A valine on a surface loop, with its backbone free to hydrogen-bond to a partner, marks this site on a fibronectin type-III domain-containing protein from Euteleosteomorpha. The binder is a nanobody, numbered sequentially along its chain, as is the target. All structures and binding effects here are computed, and none has been checked by experiment.

Target sequence: MQEVIGRPRTCVESSDTDSSVEISQACSDDAGTYTILVRNRRCLAQHTVTLSVIDRPHPPASSPMVSQLSSRSLVLSWSGPSYDGGSAVTGYVVEVRREGPEKPENWSEVTTSCKNTSYRIHSVLEPLGEYRFRVRAYNSAGVSEPSEVSDCVKMDTRGELKEESQSYVTVTIDTTHKVKDHYNVHEKLGV

Starting nanobody: QVQLVETGGGLVQPGGSLKLSCAASGSIDSINSMGWYRQAPGKQRELVATMYPRGVTYSEDSVKGRFTISRDNAKNTVYLQMNSLKPEDTAVYYCNAGVEDRPFYNYWGQGTQVTVSS

Computed backbone of the complex, before any changes:
């Protein structure tokens, strides 16, 4: 004979040879050590079971921040979740939304395999394009809600490399000849 | 090119169940996520659940515990098991597939109507 114990969100089933307990919609408060009591008219048996609850992480703690912005690339960085859900964070999903004057576009994944709290986006963004970003953490139990959304990011113009080349050559030579340097040291370089 | 075909929509009473299917075909090797969105009349389309590589999933809080996303890798098909359906679950449900490094080129199915009413 077996004794059966039930509670809200729990289901207990027994047979002549076994008993089982199911906790539906388990949360971290359900974790702990449980004692299973099996009783008949003559004796009591007990077993101790330790229940660990694993859930998806909380969202990353910050919106993604942008650095190293160029015409087609940038670096995103963010803070990991304040609580990992009871199992280590194994990666992040990086999402992007293109901004436009009409209804917001759907979020799309740049990558689902980022393992760090930063990610370089190389070439999927267009010059002068406007985007917002968000990230999600994941562990073995699932994927978090998204982080707060980043500020709108506008990519730089194409052509910055040409201006940098001119500036470099002009500045380096300017210290050698004051009268001529005012007008055209770079143009004298006959490349 | 990827084609997505949804099935399983219909009319059901509150508290009932439906199972949606989305079969992917074509150039499927590059798909890195498959999932479900829904759009109720007059509302924006919202994410319901997503299956990522290696079986990791996401579900919105409004459906967590009631809806379960699963995958049959042999058939390249994802399923949405919908239990304890409520009138507010009434919407067109769309399958969506994402491709790694192609964030602006997700694939969409045509949608399947789910109606929950007495």
């Amino acid at each position: 004979m077996q004794e059966v114990i039930g509670r809200p969100r729990t289901c207990v089933e027994s047979s002549d040879t076994d008993s089982s307990v199911e906790i539906s919609q388990a949360c971290s408060d359900d974790a702990g050590t449980y004692t299973i009591l099996v009783r008949n008219r003559r004796c009591l048996a007990q077993h101790t079971v330790t229940l660990s609850v694993i859930d998806r992480p909380h969202p990353p703690a910050s919106s993604p921040m942008v650095s190293q912005l160029s015409s087609r690339s940038l670096v995103l960085s963010w803070s990991g979740p304040s609580y990992d859900g009871g199992s280590a964070v194994t990666g992040y999903v990086v999402e992007v939304r293109r901004e436009g004057p009409e209804k917001p576009e759907n979020w799309s994944e740049v990558t689902t395999s980022c393992k760090n709290t930063s990610y370089r986006i190389h070439s999927v963004l267009e010059p002068l394009g406007e985007y917002r970003f968000r990230v999600r953490a994941y562990n073995s139990a699932g994927v978090s809600e998204p982080s707060e959304v980043s500020d709108c990011v506008k990519m730089d113009t194409r052509g910055e490399l040409k201006e940098e080349s001119q500036s470099y050559v002009t500045v380096t030579i300017d210290t050698t000849h004051k009268v001529k340097d005012h007008y055209n040291v770079h143009e004298k370089l006959g490349v | 090119q990827v084609q997505l075909v949804e099935t399983g929509g219909g009319l059901v009473q509150p508290g009932g169940s439906l199972k949606l299917s989305c079969a992917a075909s074509g150039s499927i090797d590059s798909i890195n996520s498959m999932g479900w969105y829904r759009q109720a009349p007059g509302k924006q389309r919202e994410l319901v659940a997503t299956m990522y590589p290696r079986g990791v999933t996401y579900s919105e809080d409004s459906v967590k515990g009631r809806f379960t996303i699963s995958r049959d890798n042999a058939k390249n098909t994802v399923y949405l098991q919908m239990n304890s359906l409520k009138p507010e679950d009434t919407a067109v449900y769309y399958c969506n597939a994402g491709v790694e490094d192609r964030p602006f080129y997700n694939y969409w199915g045509q949608g399947t109507q789910v109606t929950v009413s007495s």

The nanobody's CDR2 loop lies along that valine, target V143, while CDR3 reaches a patch around target V96. Each variant is compared with the reference, the best design up to that point, and every substitution is in the binder.

What does T to S at position 57 do? This CDR2 threonine forms a backbone-to-backbone hydrogen bond with target V143. The variant outperforms the starting design in silico and becomes the reference. Serine keeps the bond, which needs no side chain, and binder P103 stops packing against target S108. These contacts do not explain the gain.

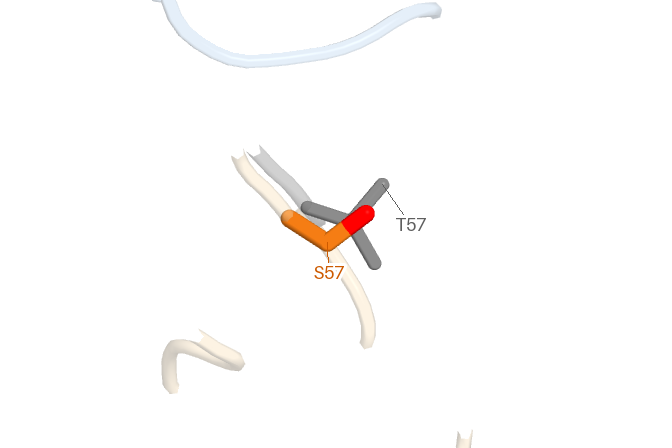
T to S at position 57, with no target residue near enough to draw; close-ups show old side chains in gray, new ones in orange and target residues in blue. Each close-up shows one of several predicted models, with close polar atoms joined by dashes; a bond that most other predictions lack is treated as absent in the text.

How does CDR2 respond to V to D at position 56 with Y to H at position 58? The valine rests on target V143, and the tyrosine spans target R56, R136, V143, S144 and E145, hydrogen-bonding to the last. This variant is expected to be a far weaker binder, and no reliable pose emerges. A charge beside nonpolar V143 and a smaller ring could each contribute.

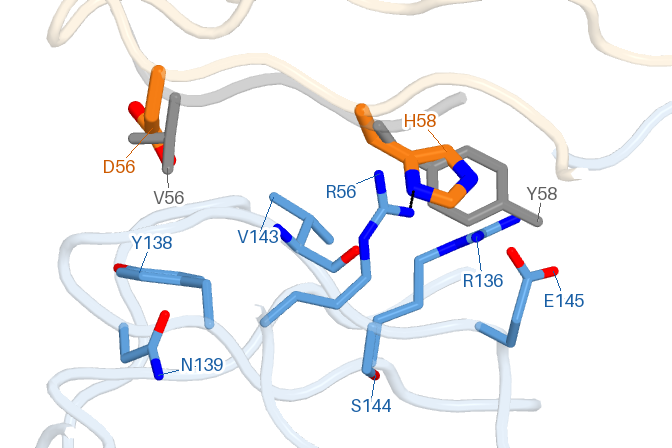
V to D at position 56 and Y to H at position 58, near target R56, V143 and E145.

What about P to H at position 53 with Y to W at position 58? The proline packs against target T112, and the tyrosine covers the stretch from target V143 to E145, plus both arginines. Predicted binding is about the same, so the reference stays. Histidine only grazes T112, while tryptophan loses the arginines and S144 but keeps V143, E145 and the hydrogen bond. A large ring with a donor may be what position 58 needs.

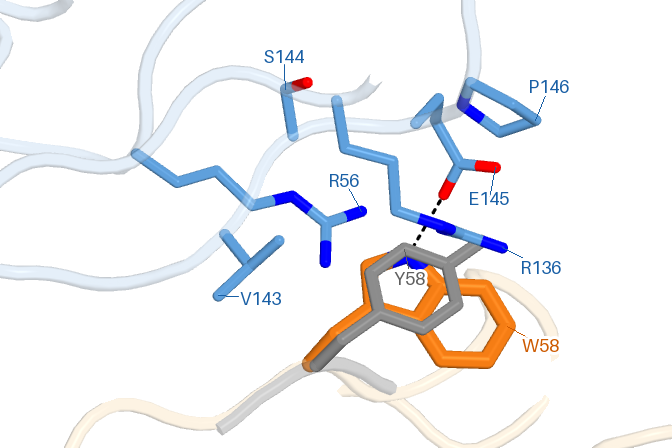
Y to W at position 58, near target R56, V143 and E145.

What follows from N to D at position 106? This CDR3 asparagine just brushes target S108. The substitution is expected to hurt. Aspartate lightly touches target W107 and S108, and despite new contacts elsewhere, binder K64 loses its salt bridge to target D55 and binder P103 its hydrogen bond to S108. An added negative charge may be unwelcome near target E109.

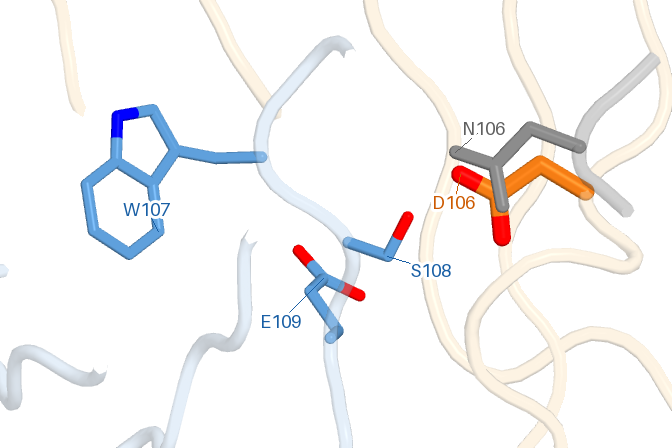
N to D at position 106, beside target W107, S108 and E109.

How does CDR1 take N to D at position 32 with S to G at position 33? The asparagine packs against and hydrogen-bonds to target T112, and the serine hydrogen-bonds to target E109. The pair underperforms badly in silico. Aspartate bonds to target T112 and S113, but glycine offers E109 nothing, the pose shifts, and binder S57 loses its bond to target V143. The local gains seem not to repay those losses.

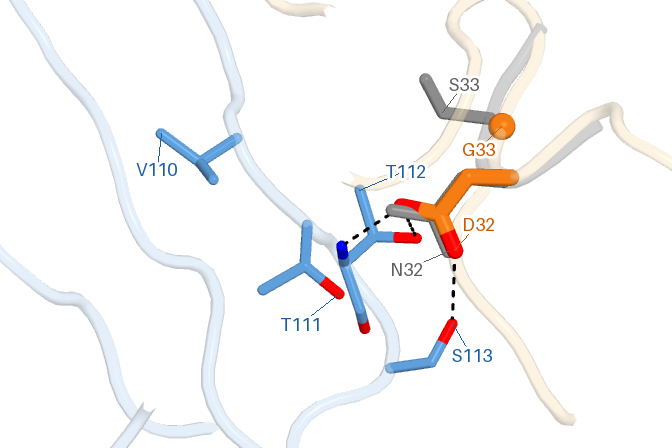
N to D at position 32 and S to G at position 33 near target T111, T112 and S113, with the old binder laid onto the new pose.

What comes of Y to R at position 52 with Y to D at position 58? The first tyrosine packs against target V93, E109, T112 and V143, and the second lies over target V143 to E145. Much weaker binding is predicted. In a shifted pose, arginine forms salt bridges with target E95 and E109 but sits near target R134 and R136, while aspartate makes no lasting contact. Charge pairing appears a poor trade for the packing of two rings.

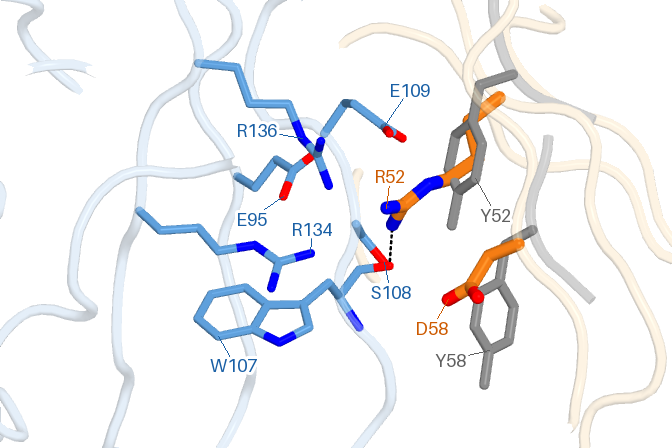
Y to R at position 52 and Y to D at position 58 in the region of target E95, E109 and R136, with the old binder laid onto the new pose.

What does S to G at position 33 do by itself? The serine is hydrogen-bonded to target E109. This single substitution is expected to hurt greatly. Glycine has no steady contact, and although binder Y52 picks up a bond to E109, binder S57 loses its bond to target V143. The serine hydroxyl probably helps seat the neighbouring CDR2, and its loss could account for much of the earlier CDR1 result.

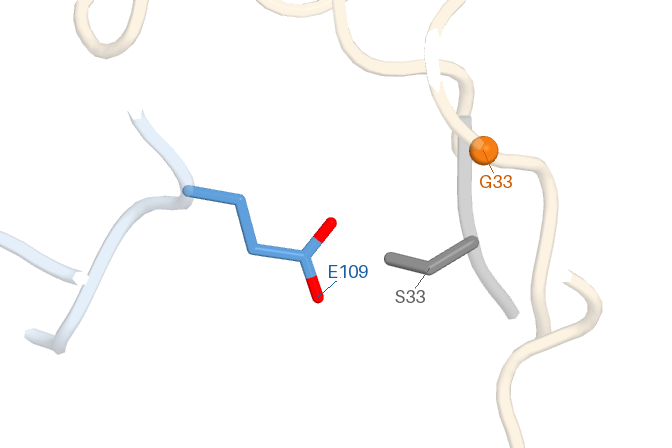
S to G at position 33, beside target E109.

What happens with Y to F at position 52 and P to I at position 103? The tyrosine lies among target V93, E109, T112 and V143, while the CDR3 proline packs against target V96 and V124 and bonds through its backbone to target S108. The variant falls far below the reference in silico, without a dependable pose. Either the missing hydroxyl or the loss of proline's rigidity might be responsible.

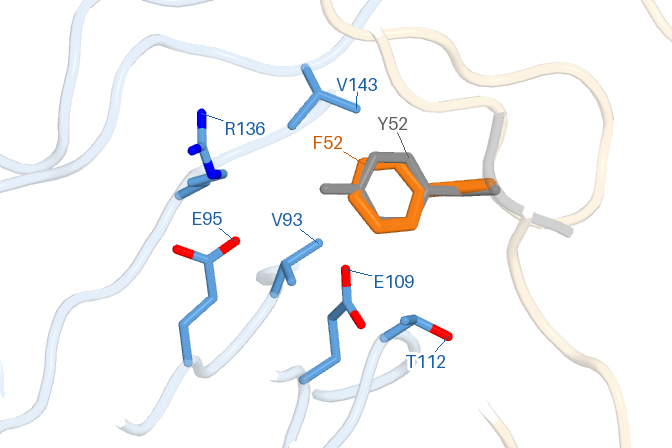
Y to F at position 52 near target V93, E109 and V143, with the variant laid onto the earlier design's pose.

How does Y to D at position 58 combine with F to N at position 104? The tyrosine sits against target V143 and E145, and the phenylalanine against target V96, R98, L125 and Y131. A far weaker binder is expected, and the model finds no convincing pose. Both loops trade a ring for a small polar group, which likely removes much of their packing, though the two effects cannot be separated.

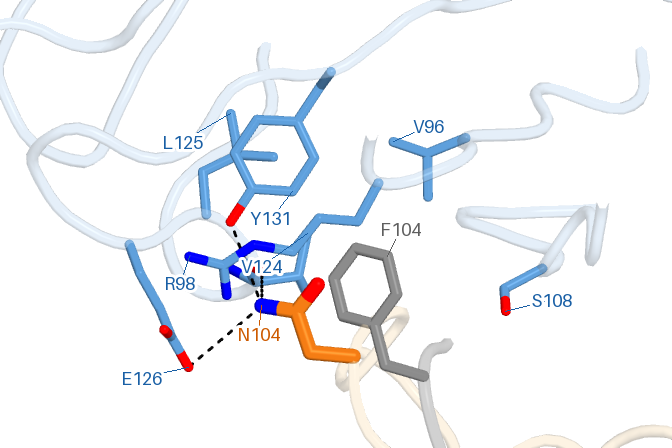
F to N at position 104, near target V96, R98, L125 and Y131.

What of T to S at position 50 with S to N at position 57? The threonine skims target E109, and the serine holds the backbone bond to target V143. The pair underperforms in silico. Both contacts persist, so they leave the decline unexplained.

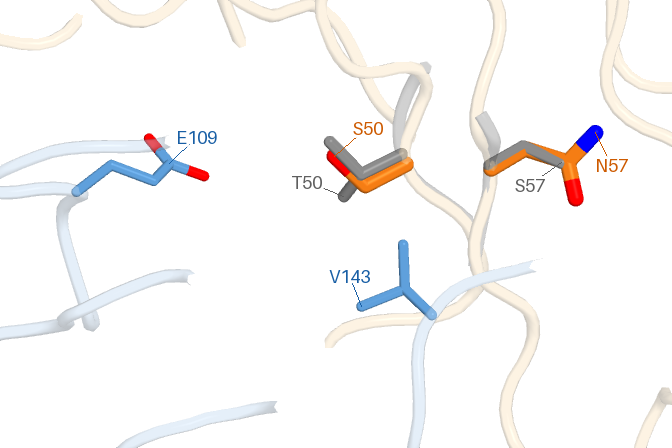
T to S at position 50 and S to N at position 57, with target E109 and V143.

What is the effect of F to Q at position 104? The ring nestles among target V96, R98, L125 and Y131. The substitution is expected to weaken binding sharply. Glutamine ends up against target S123, the pose moves, and binder S33 loses its bond to target E109. A flexible amide probably cannot replace a ring on this largely hydrophobic patch.

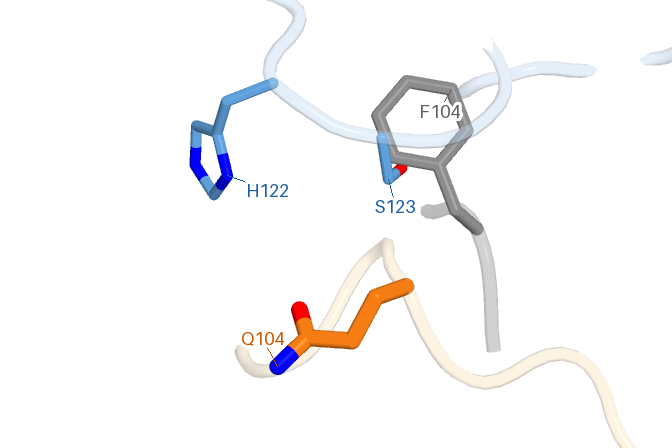
F to Q at position 104 near target H122 and S123, with the old binder laid onto the new pose.

How does N to S at position 32 fare with R to V at position 54? The asparagine hydrogen-bonds to and packs against target T112, while the CDR2 arginine has no stable contact. This variant is expected to be a stronger binder and becomes the reference, with both substitutions carried forward. Serine merely grazes target E109, and valine packs against target Y138. That new nonpolar contact is a plausible reason, but neither substitution is tested alone.

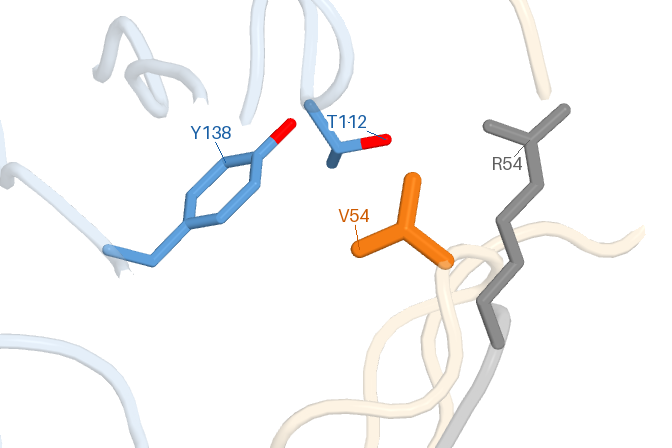
R to V at position 54, with target T112 and Y138.

What does F to Y at position 104 bring? The phenylalanine contacts target V96, R98, L125 and Y131. The variant underperforms the new reference in silico. Tyrosine hydrogen-bonds to the target backbone at V96, R98 and N106, but no longer packs against V96, L125 or Y131. As with glutamine, polar bonds seem to be poor compensation for hydrophobic packing.

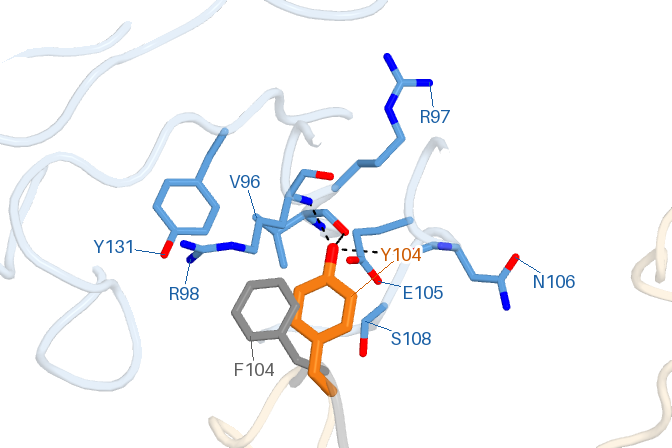
F to Y at position 104, near target V96, R98, N106 and Y131.

Does D to S at position 29 matter? This CDR1 aspartate has no steady contact with the target. Predicted binding hardly moves, and the reference stands. Serine makes no contact either, so the charge here seems unimportant.

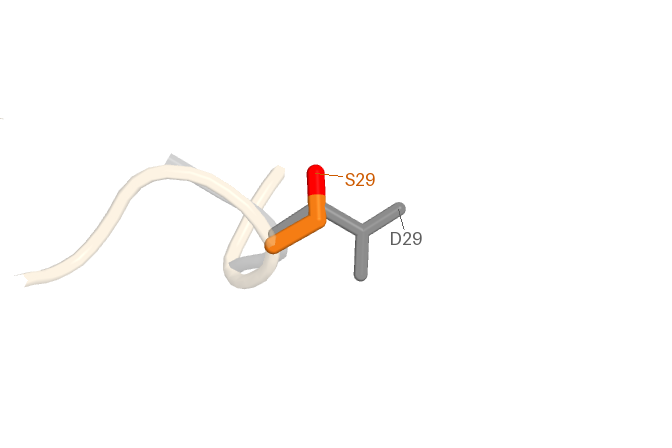
D to S at position 29, with no target residue near enough to draw.

What about S to M at position 59? This CDR2 serine hydrogen-bonds through its backbone to target R56. The variant performs on a par with the reference in silico and is not adopted. Methionine keeps the bond, presumably because the side chain takes no part in it, though binder P53 loses contact with target T112.

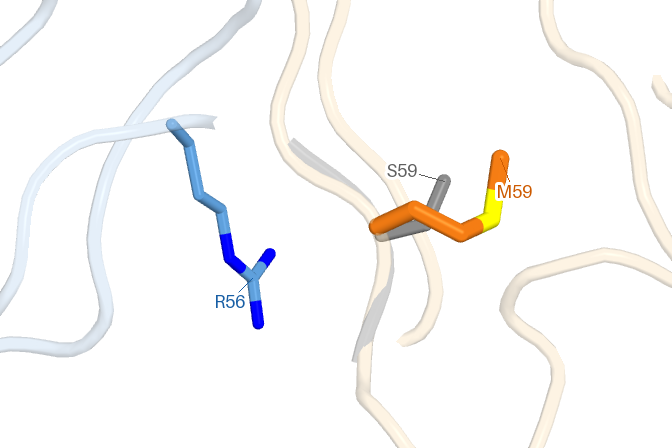
S to M at position 59, beside target R56.

What results from T to S at position 50 with Y to N at position 58? The threonine brushes target E109, and the tyrosine covers target R56, V143, S144 and E145. The pair is expected to hurt. Serine loses touch, asparagine scarcely reaches V143, and the pose shifts, breaking the backbone bond of binder S57. The lost ring is a likely cause, but serine at position 50 appears in an earlier decline too.

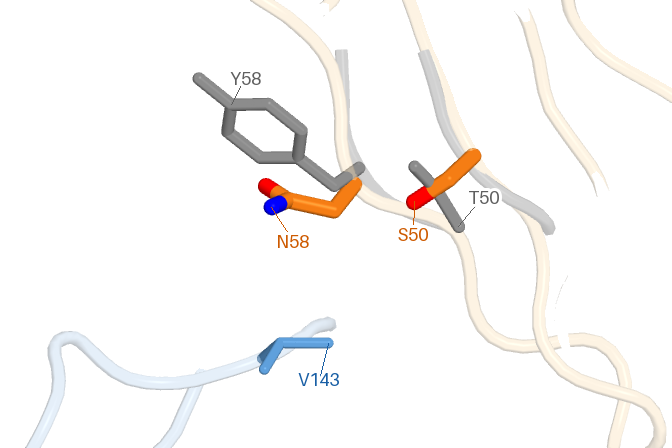
T to S at position 50 and Y to N at position 58 near target V143, with the old binder laid onto the new pose.

How does S to G at position 30 play out? This CDR1 serine makes no lasting target contact. No real change in binding is expected, and the reference is retained. Glycine also stays clear of the target, which may be why it is tolerated here, unlike at position 33.

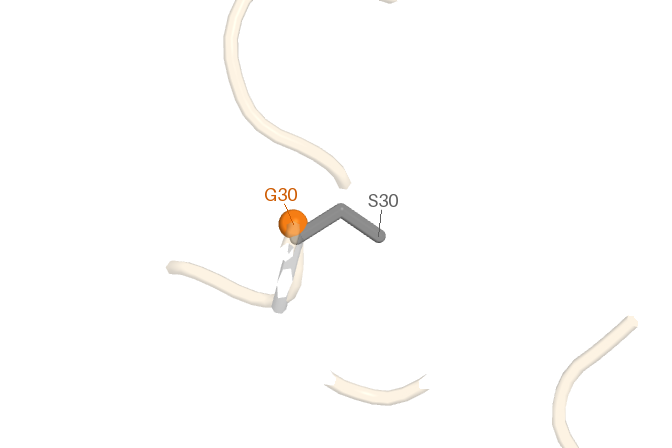
S to G at position 30, with no target residue near enough to draw.

What does S to T at position 59 do? The serine's backbone bonds to target R56. The variant is level with the reference in silico and does not replace it. Threonine preserves the bond, as methionine does, suggesting latitude in this side chain.

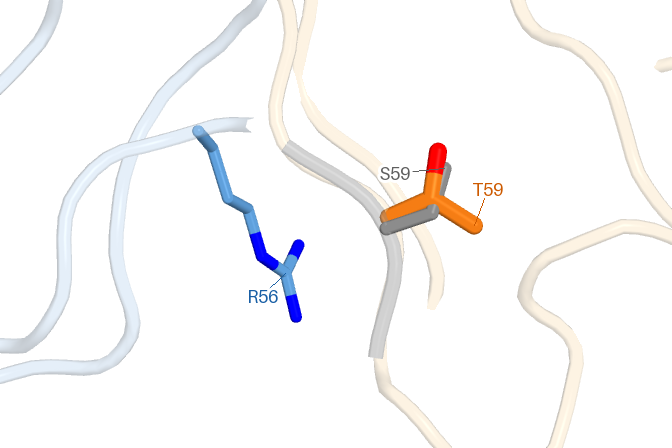
S to T at position 59, beside target R56.

The best design overall carries N to S at position 32, R to V at position 54 and T to S at position 57. It far outperforms the starting nanobody in silico, and its interface is modelled with confidence.

Final nanobody: QVQLVETGGGLVQPGGSLKLSCAASGSIDSISSMGWYRQAPGKQRELVATMYPVGVSYSEDSVKGRFTISRDNAKNTVYLQMNSLKPEDTAVYYCNAGVEDRPFYNYWGQGTQVTVSS

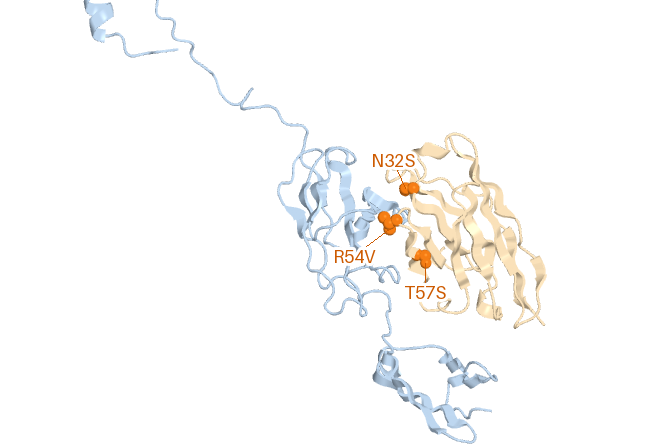
The final complex, with the target in pale blue, the binder in pale orange and side chains that differ from the start as orange spheres.

On this target, the predictions favor a binder with two well-packed loops. In CDR2, they favor a large ring with a hydrogen-bond donor at position 58, over target V143 and E145, and serine at position 57, bonded through its backbone to V143. The best design also keeps binder Y52 against target V93 and E109, and valines at positions 54 and 56 against target Y138, although these are only varied in pairs with other positions. In CDR3, the preference is for phenylalanine at position 104 on target V96, L125 and Y131, with binder P103 alongside. Serine at position 33 supplies a hydroxyl to target E109, and framework D61 and K64 pair with target R56 and D55. Positions 29, 30 and 59 tolerate the substitutions tried.

The predictions argue against glycine at position 33, aspartate at position 106 and polar groups at position 104, even a hydroxyl on the ring. Every variant with a smaller polar or charged residue at position 58 also falls behind, and here they favor keeping aromatic packing over trading it for extra hydrogen bonds or salt bridges.